The target, a DUF4871 domain-containing protein from Bacillaceae: MSGCFSEETKDEKAQFVMQNDDSPSYVSEADLKNIDWEKTVTKIGTNGNNDIFGNPNKVGYVGPDLHAKKIDKWLWHFFGKAEGKLTVVAYHQETSMKKPLLTSGYTRDFSGGAMNGADATMPSNVSLPSSGKWALLVYIDEQLFDTLVISVKNKVTE

The starting minibinder, 72 residues long: QYTLEEYIYLLHQFSKKNPKNDKFTEKSLEKYLKKKTGTKGKLSSTAKKAIKFMNKYLKEEAELLRKRRRRQ

Computed backbone of the complex, before any changes:
């Protein structure tokens, strides 16, 4: 029997919503509302010939600009954290879609590999499905640590 | 000669060849670094640190991807 209320109706909207929103429960509406969409990542340092982009003293990465549906590899840099449980929730400005940035899923542990003034680094494959502005909500140990705003380019066609 | 970061970046580029399956070993990463850097002899301790660091994450990523495929 379908519920009399929309939250219990057939097959059900709650079940359907769970399949479409698999983001971690600690992503709050305040985190989403506090995104500064105009504060895009900047160059925060260099490693000889490799530029580090991100926000000063929090989160940076070495890696290319992203293109829709293309897998690239970023080397994350964490300032002020030598280890932790990293979760990255990508939030799409145009569609309000939430996606994992890491191709392995939302969350990975990191420790060590200090370099470039960062207390830890972590390589990962990254990908996003569509172009436009995305906010990368970076949680460490389930607490919002930084928010990176990036622009993802259109899919490269050959 | 090369920094830890430069070695990690080179191995990072090599890893793109098989992002879904981890067929990389410490020996294959070593072979790649020797070829890419023109090193004829033994790799430096810095290069070996990069290999161990990268190999750890490549193996972990492959396992996580394998677990996701099993759930689908």
């Amino acid at each position: 029997m379908s519920g009399c209320f929309s939250e219990e109706t057939k097959d059900e909207k709650a079940q359907f919503v769970m399949q479409n929103d698999d983001s971690p429960s600690y992503v709050s509406e305040a985190d989403l509302k506090n995104i500064d969409w105009e504060k895009t990542v900047t160059k925060i340092g260099t490693n000889g010939n490799n530029d580090i982009f991100g926000n000063p003293n929090k989160v940076g990465y070495v890696g290319p600009d992203l293109h829709a549906k293309k897998i690239d590899k970023w080397l994350w840099h964490f300032f002020g954290k030598a280890e932790g449980k990293l979760t990255v929730v990508a939030y799409h400005q145009e569609t309000s879609m939430k996606k994992p940035l890491l191709t392995s899923g939302y969350t990975r542990d990191f420790s060590g590999g200090a370099m470039n003034g960062a207390d830890a680094t972590m390589p990962s494959n990254v990908s996003l499905p569509s172009s436009g502005k995305w906010a990368l909500l970076v949680y460490i140990d389930e607490q919002l640590f930084d928010t990176l705003v990036i622009s993802v380019k259109n899919k490269v066609t050959e | 000669q090369y920094t830890l970061e430069e070695y990690i970046y080179l191995l990072h580029q090599f890893s793109k060849k098989n992002p879904k399956n981890d067929k990389f070993t410490e020996k294959s990463l070593e072979k790649y670094l020797k070829k890419k850097t023109g090193t004829k002899g033994k790799l430096s301790s810095t290069a070996k640190k990069a290999i161990k660091f990268m190999n750890k994450y490549l193996k972990e990523e492959a396992e996580l991807l394998r677990k996701r495929r099993r759930r689908q």

The site comprised several target strands and their neighbouring loops. Binder helix 1 lay against target Val62, Lys73, Trp74, Leu75 and Met115, and helix 3 against target Arg108, Gly113 and Met122 to Asn125. All structures and outcomes here were computed, and binding was never measured. Each design was compared with the baseline, the best design so far.

## Design 1: positions 8 and 60

The pair p.Ile8Gln/p.Glu60Ile gave a large predicted loss, with no reliable binding geometry. Ile8 had rested on target Leu75, and Glu60 had formed a salt bridge with target Arg108. Either adding polarity at a hydrophobic contact or removing the charge could have been responsible.

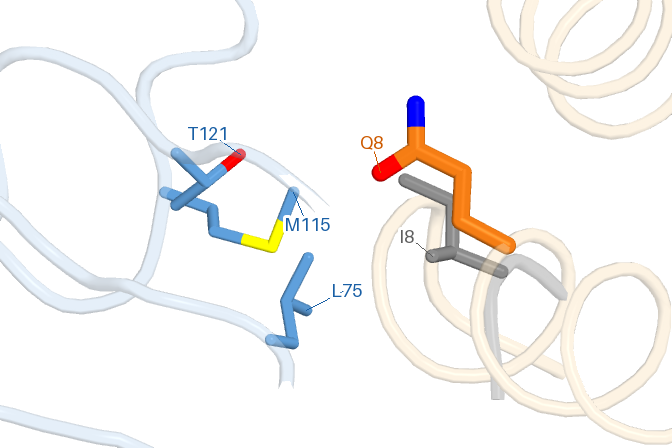
p.Ile8Gln overlaid on the baseline pose near Leu75 and Met115, with the old side chain gray, the new one orange and target residues blue. These views use one predicted model apiece and draw its polar contacts as dashes; some don't hold up in repeat predictions, and the text doesn't count them.

## Design 2: position 12

With p.His12Glu, the modelled interaction became much weaker and the binder's placement uncertain. His12 had lain against target Lys73 and Trp74. A carboxylate might have complemented the lysine, but apparently could not replace the ring's packing.

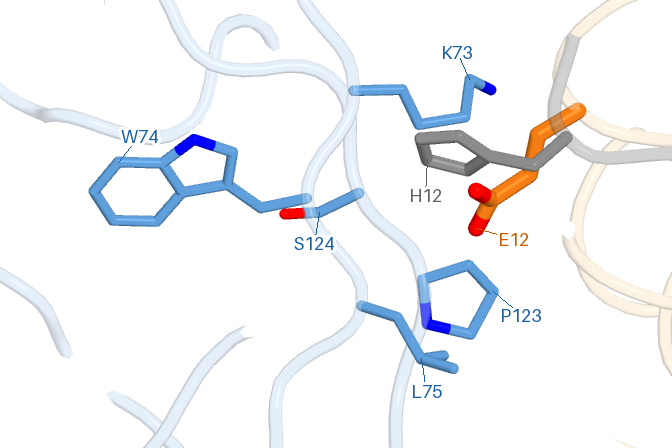
p.His12Glu overlaid on the baseline pose, beside target Lys73 and Trp74.

## Design 3: position 60

The change p.Glu60Trp ranked far worse and yielded no dependable pose. Tryptophan can stack on arginine, but here it probably brought awkward bulk while forfeiting the salt bridge to target Arg108.

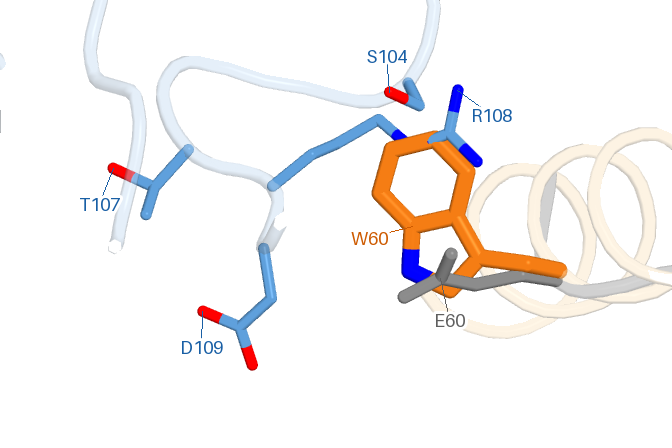
p.Glu60Trp overlaid on the baseline pose, near target Arg108 and Asp109.

## Design 4: position 60

For p.Glu60Ala, the result was a predicted loss. Ala60 made no persistent target contact, although binder Tyr9 reached target Asn47 and binder His12 hydrogen-bonded to the target Val62 backbone. Since even a small replacement fared worse, the charge pairing with target Arg108 itself seemed to matter.

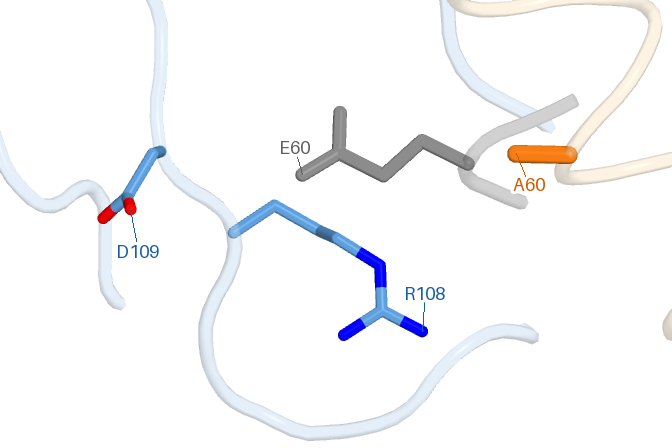
p.Glu60Ala beside target Arg108 and Asp109.

## Design 5: position 53

The modelled interaction weakened with p.Phe53Leu. Phe53 had packed against target Gly113 and Pro123, whereas leucine only grazed Ser111 and Gly113. Binder Glu61 also lost a hydrogen bond to target Asn125. A flat ring probably covered this glycine and proline surface better than a branched chain.

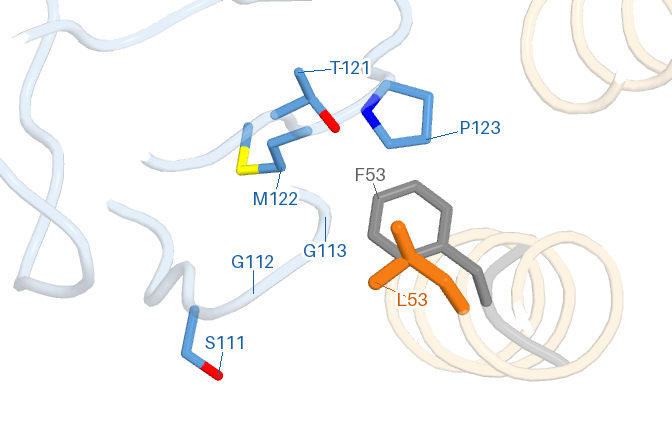
p.Phe53Leu near target Ser111, Gly113 and Pro123.

## Design 6: position 53

A large predicted loss followed p.Phe53Ile, and no pose could be trusted. Like leucine, isoleucine offered no ring to target Gly113 and Pro123, and branching close to the backbone may have made it a still poorer fit.

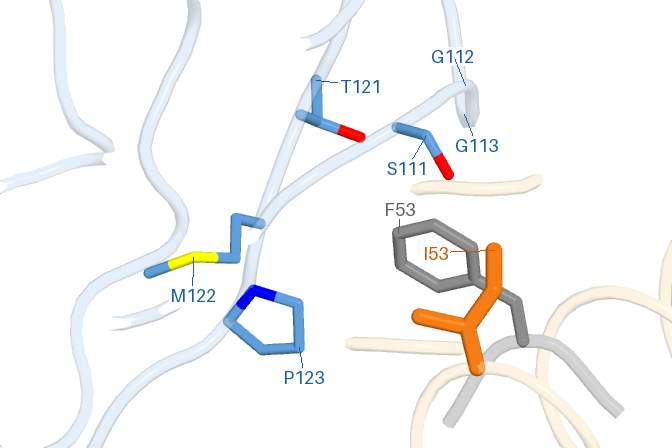
p.Phe53Ile near target Gly113 and Pro123.

## Design 7: position 12

The design with p.His12Lys ranked far worse, its docking unresolved. Lysine may have repelled target Lys73, but both charges had now fared badly here. The simpler inference was that both lacked histidine's fit against target Lys73 and Trp74.

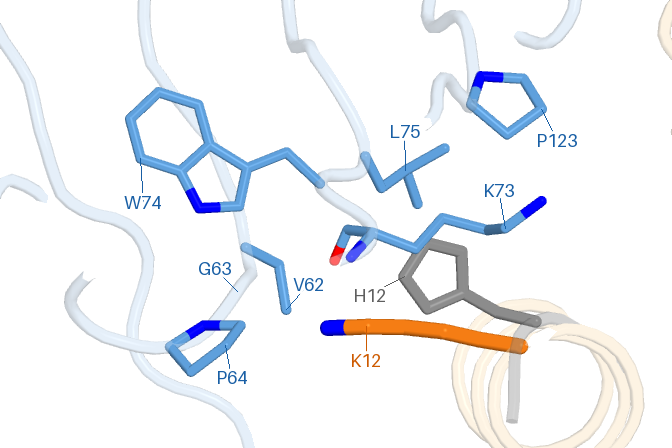
p.His12Lys overlaid on the baseline pose, near target Val62, Lys73 and Trp74.

## Design 8: positions 8 and 68

Together, p.Ile8Ala/p.Arg68Lys made the modelled interaction much weaker, leaving no credible pose. Alanine shortened the side chain that had met target Leu75. Lysine kept the charge of Arg68 but lacked its guanidinium group; the arginine had hydrogen-bonded to the target Thr103 backbone and touched Ser104. The two effects could not be separated.

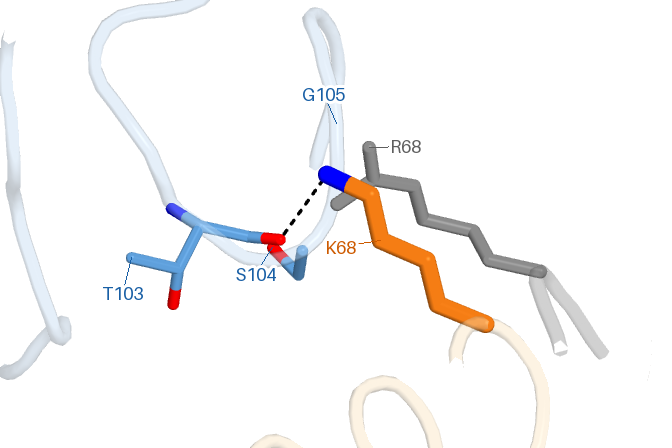
p.Arg68Lys beside target Thr103 and Ser104.

## Design 9: position 5

The change p.Glu5Leu gave a large predicted gain and became the baseline. Glu5 had touched target Asn47, Met115 and Asn116, hydrogen-bonding to the backbone of Asn116. Leucine instead packed against target His77 and Met115. Nearby, binder Thr3 reached target Met115, and binder Leu4 and Ile8 met target Gly113. A hydrophobic side chain probably suited the methionine better than a carboxylate, which is costly to bury, and let this end of helix 1 settle against the loop.

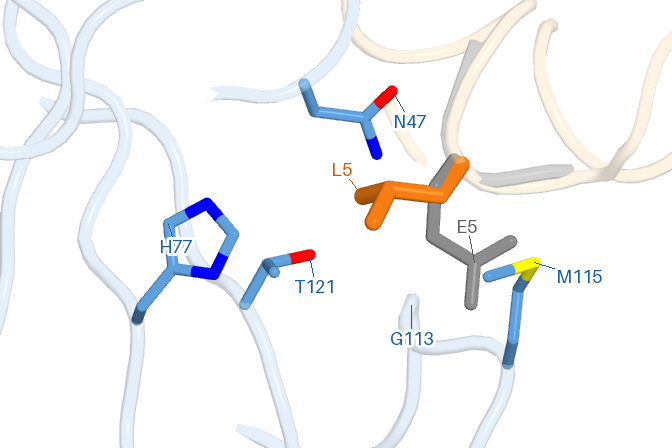
p.Glu5Leu near target His77 and Met115, with the old binder overlaid on the new pose.

## Design 10: position 53

Against the new baseline, p.Phe53Tyr ranked worse. Tyrosine kept the ring's contacts with target Gly112, Gly113 and Pro123 and added a hydrogen bond to the Thr121 backbone, but binder Leu5 lost contact with target His77. The extra hydroxyl may have shifted the binder, though the contacts did not clearly explain the result.

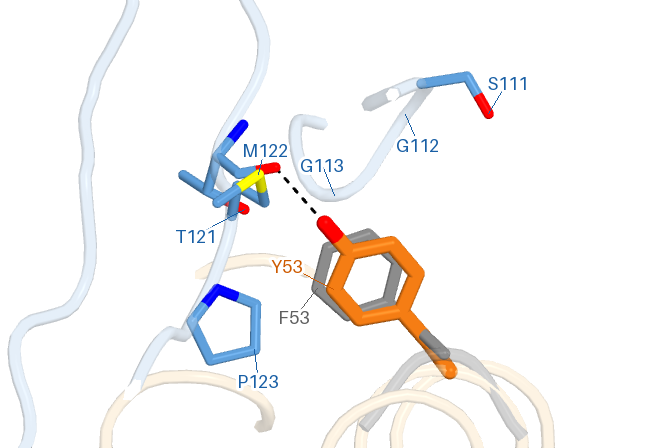
p.Phe53Tyr near target Gly113, Thr121 and Pro123.

## Design 11: position 5

The modelled interaction grew much weaker with p.Leu5Ser. Serine still touched target Met115 and hydrogen-bonded to Asn116, but no longer reached His77. The contacts that binder Thr3, Leu4 and Ile8 had gained in design 9 vanished. New ones, from binder Ile8 to target Met115 and binder His12 to the target Lys73 backbone, did not compensate. As with glutamate, hydrogen bonding seemed a poor substitute for hydrophobic bulk.

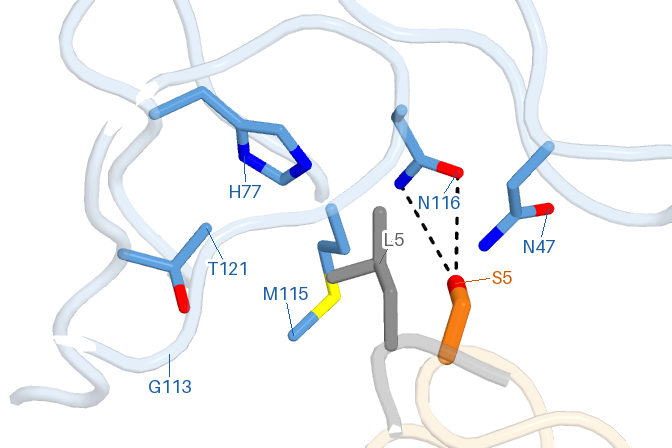
p.Leu5Ser near target His77, Met115 and Asn116.

## Design 12: positions 5 and 61

Combining p.Leu5Asn/p.Glu61Gln produced a large predicted loss and no well-defined complex. Asparagine put a polar amide where leucine had met target His77 and Met115, while glutamine removed the charge that had paired with target Lys73. Either change, or both, could have caused the loss.

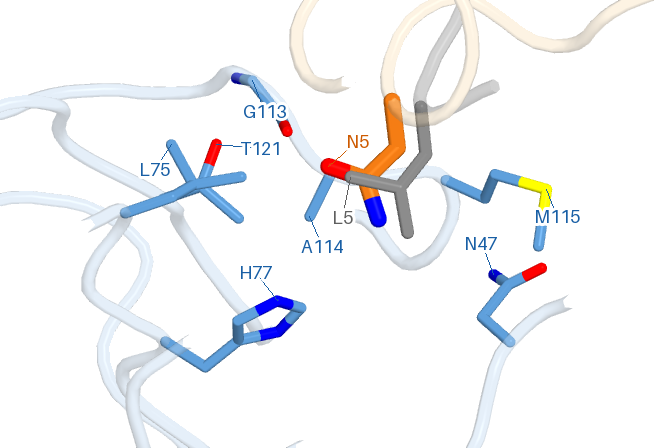
p.Leu5Asn overlaid on the baseline pose, near target His77 and Met115.

## Design 13: positions 16 and 53

The pair p.Lys16Ser/p.Phe53His ranked better, and both changes joined the baseline. Lys16 had lain against target Lys73, which serine only brushed, perhaps easing repulsion between like charges. His53 kept a ring on target Gly113 and gave up packing on Gly112 and Pro123, but hydrogen-bonded to both the backbone and side chain of Thr121. Binder His12 also gained packing against target Val62. The compact polar ring may have fitted better than tyrosine's, but neither change was tested alone.

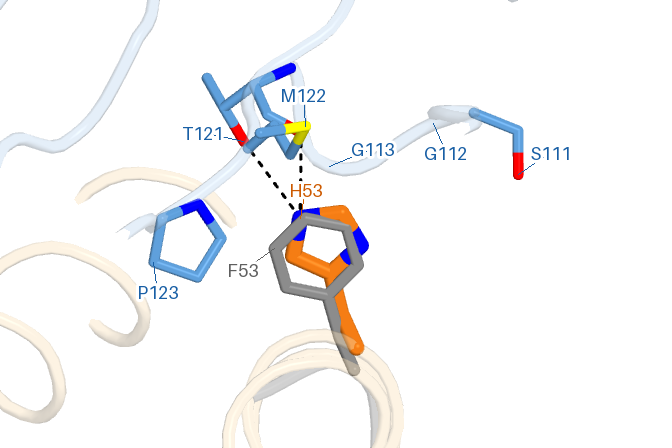
p.Phe53His near target Gly113, Thr121 and Pro123.

## Design 14: position 61

With p.Glu61Arg came a large predicted loss, and the binder could not be placed reliably. In the baseline, Glu61 had formed salt bridges with target Lys73 and Arg108, touched Ser124 and hydrogen-bonded to the Asn125 backbone. Reversing its charge between two basic residues probably turned attraction into repulsion.

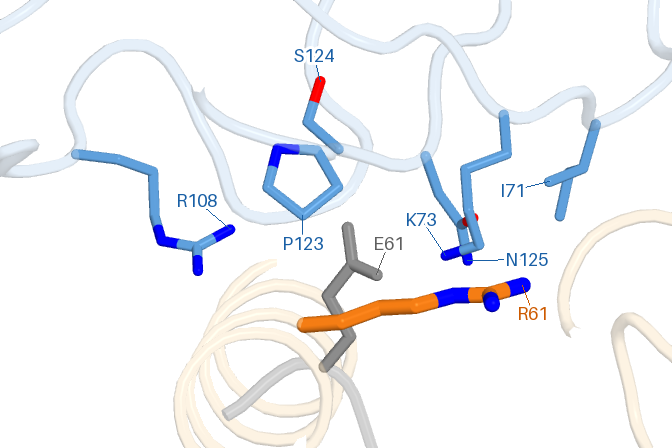
p.Glu61Arg overlaid on the baseline pose, near target Lys73, Arg108 and Asn125.

## Design 15: position 12

The change p.His12Gly ranked far worse. His12 had by now packed against target Val62, Lys73, Trp74 and Leu75 and hydrogen-bonded to the Val62 backbone; glycine scarcely reached Lys73. Binder Thr3 lost target Met115, and binder Leu4 and Ile8 lost target Gly113. Binder Leu4 instead met target Met115, and binder Leu5 met target Asn47 and Asn50. The histidine probably anchored helix 1, which glycine may also have destabilized.

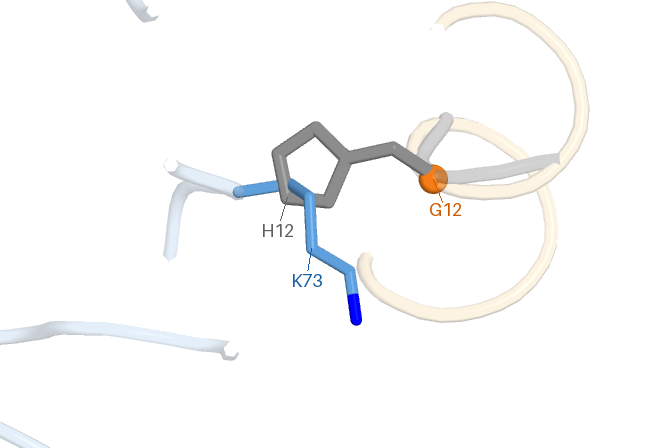
p.His12Gly beside target Lys73, with the old binder overlaid on the new pose.

## Design 16: position 4

The modelled interaction was essentially unchanged by p.Leu4Gly, and the baseline kept its leucine. Leu4 had rested on target Gly113, while glycine only skimmed Met115. Binder Thr3 lost target Met115 and binder Lys20 lost target Ile71, suggesting that these peripheral contacts contributed little.

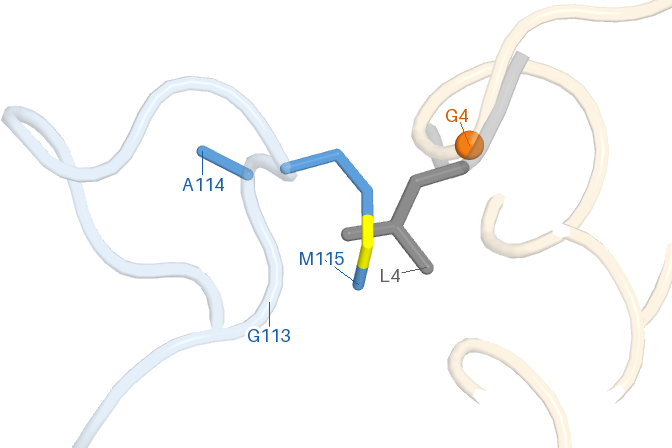
p.Leu4Gly near target Gly113 and Met115.

## What the predictions favored

The best was design 13, which carried p.Glu5Leu/p.Lys16Ser/p.Phe53His, had a confidently modelled interface and ranked far better than the start.

Its sequence: QYTLLEYIYLLHQFSSKNPKNDKFTEKSLEKYLKKKTGTKGKLSSTAKKAIKHMNKYLKEEAELLRKRRRRQ

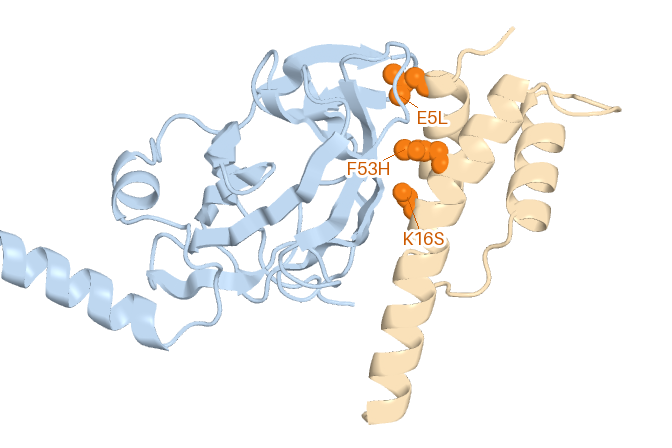
The final complex, with the target pale blue, the binder pale orange and side chains differing from the start as orange spheres.

On helix 1, the predictions favored hydrophobic leucine at position 5, against target Met115, and histidine at position 12, against target Val62 and Lys73 to Leu75. Position 4 tolerated losing its side chain. Binder Ile8 and Arg68 were changed only within pairs that fared badly, so keeping them was prudent but of unproven value. Binder Tyr9, Met54 and Tyr57 also lined the interface but went untested.

On helix 3, the predictions favored glutamates at positions 60 and 61, facing target Arg108 and Lys73. Position 53 did best with a ring of modest size over target Gly113: phenylalanine, or histidine when accompanied by serine at position 16. The choices to avoid were polar residues at 5, charged residues or glycine at 12, branched aliphatic residues or tyrosine at 53, loss of the acid at 60 and a positive charge at 61.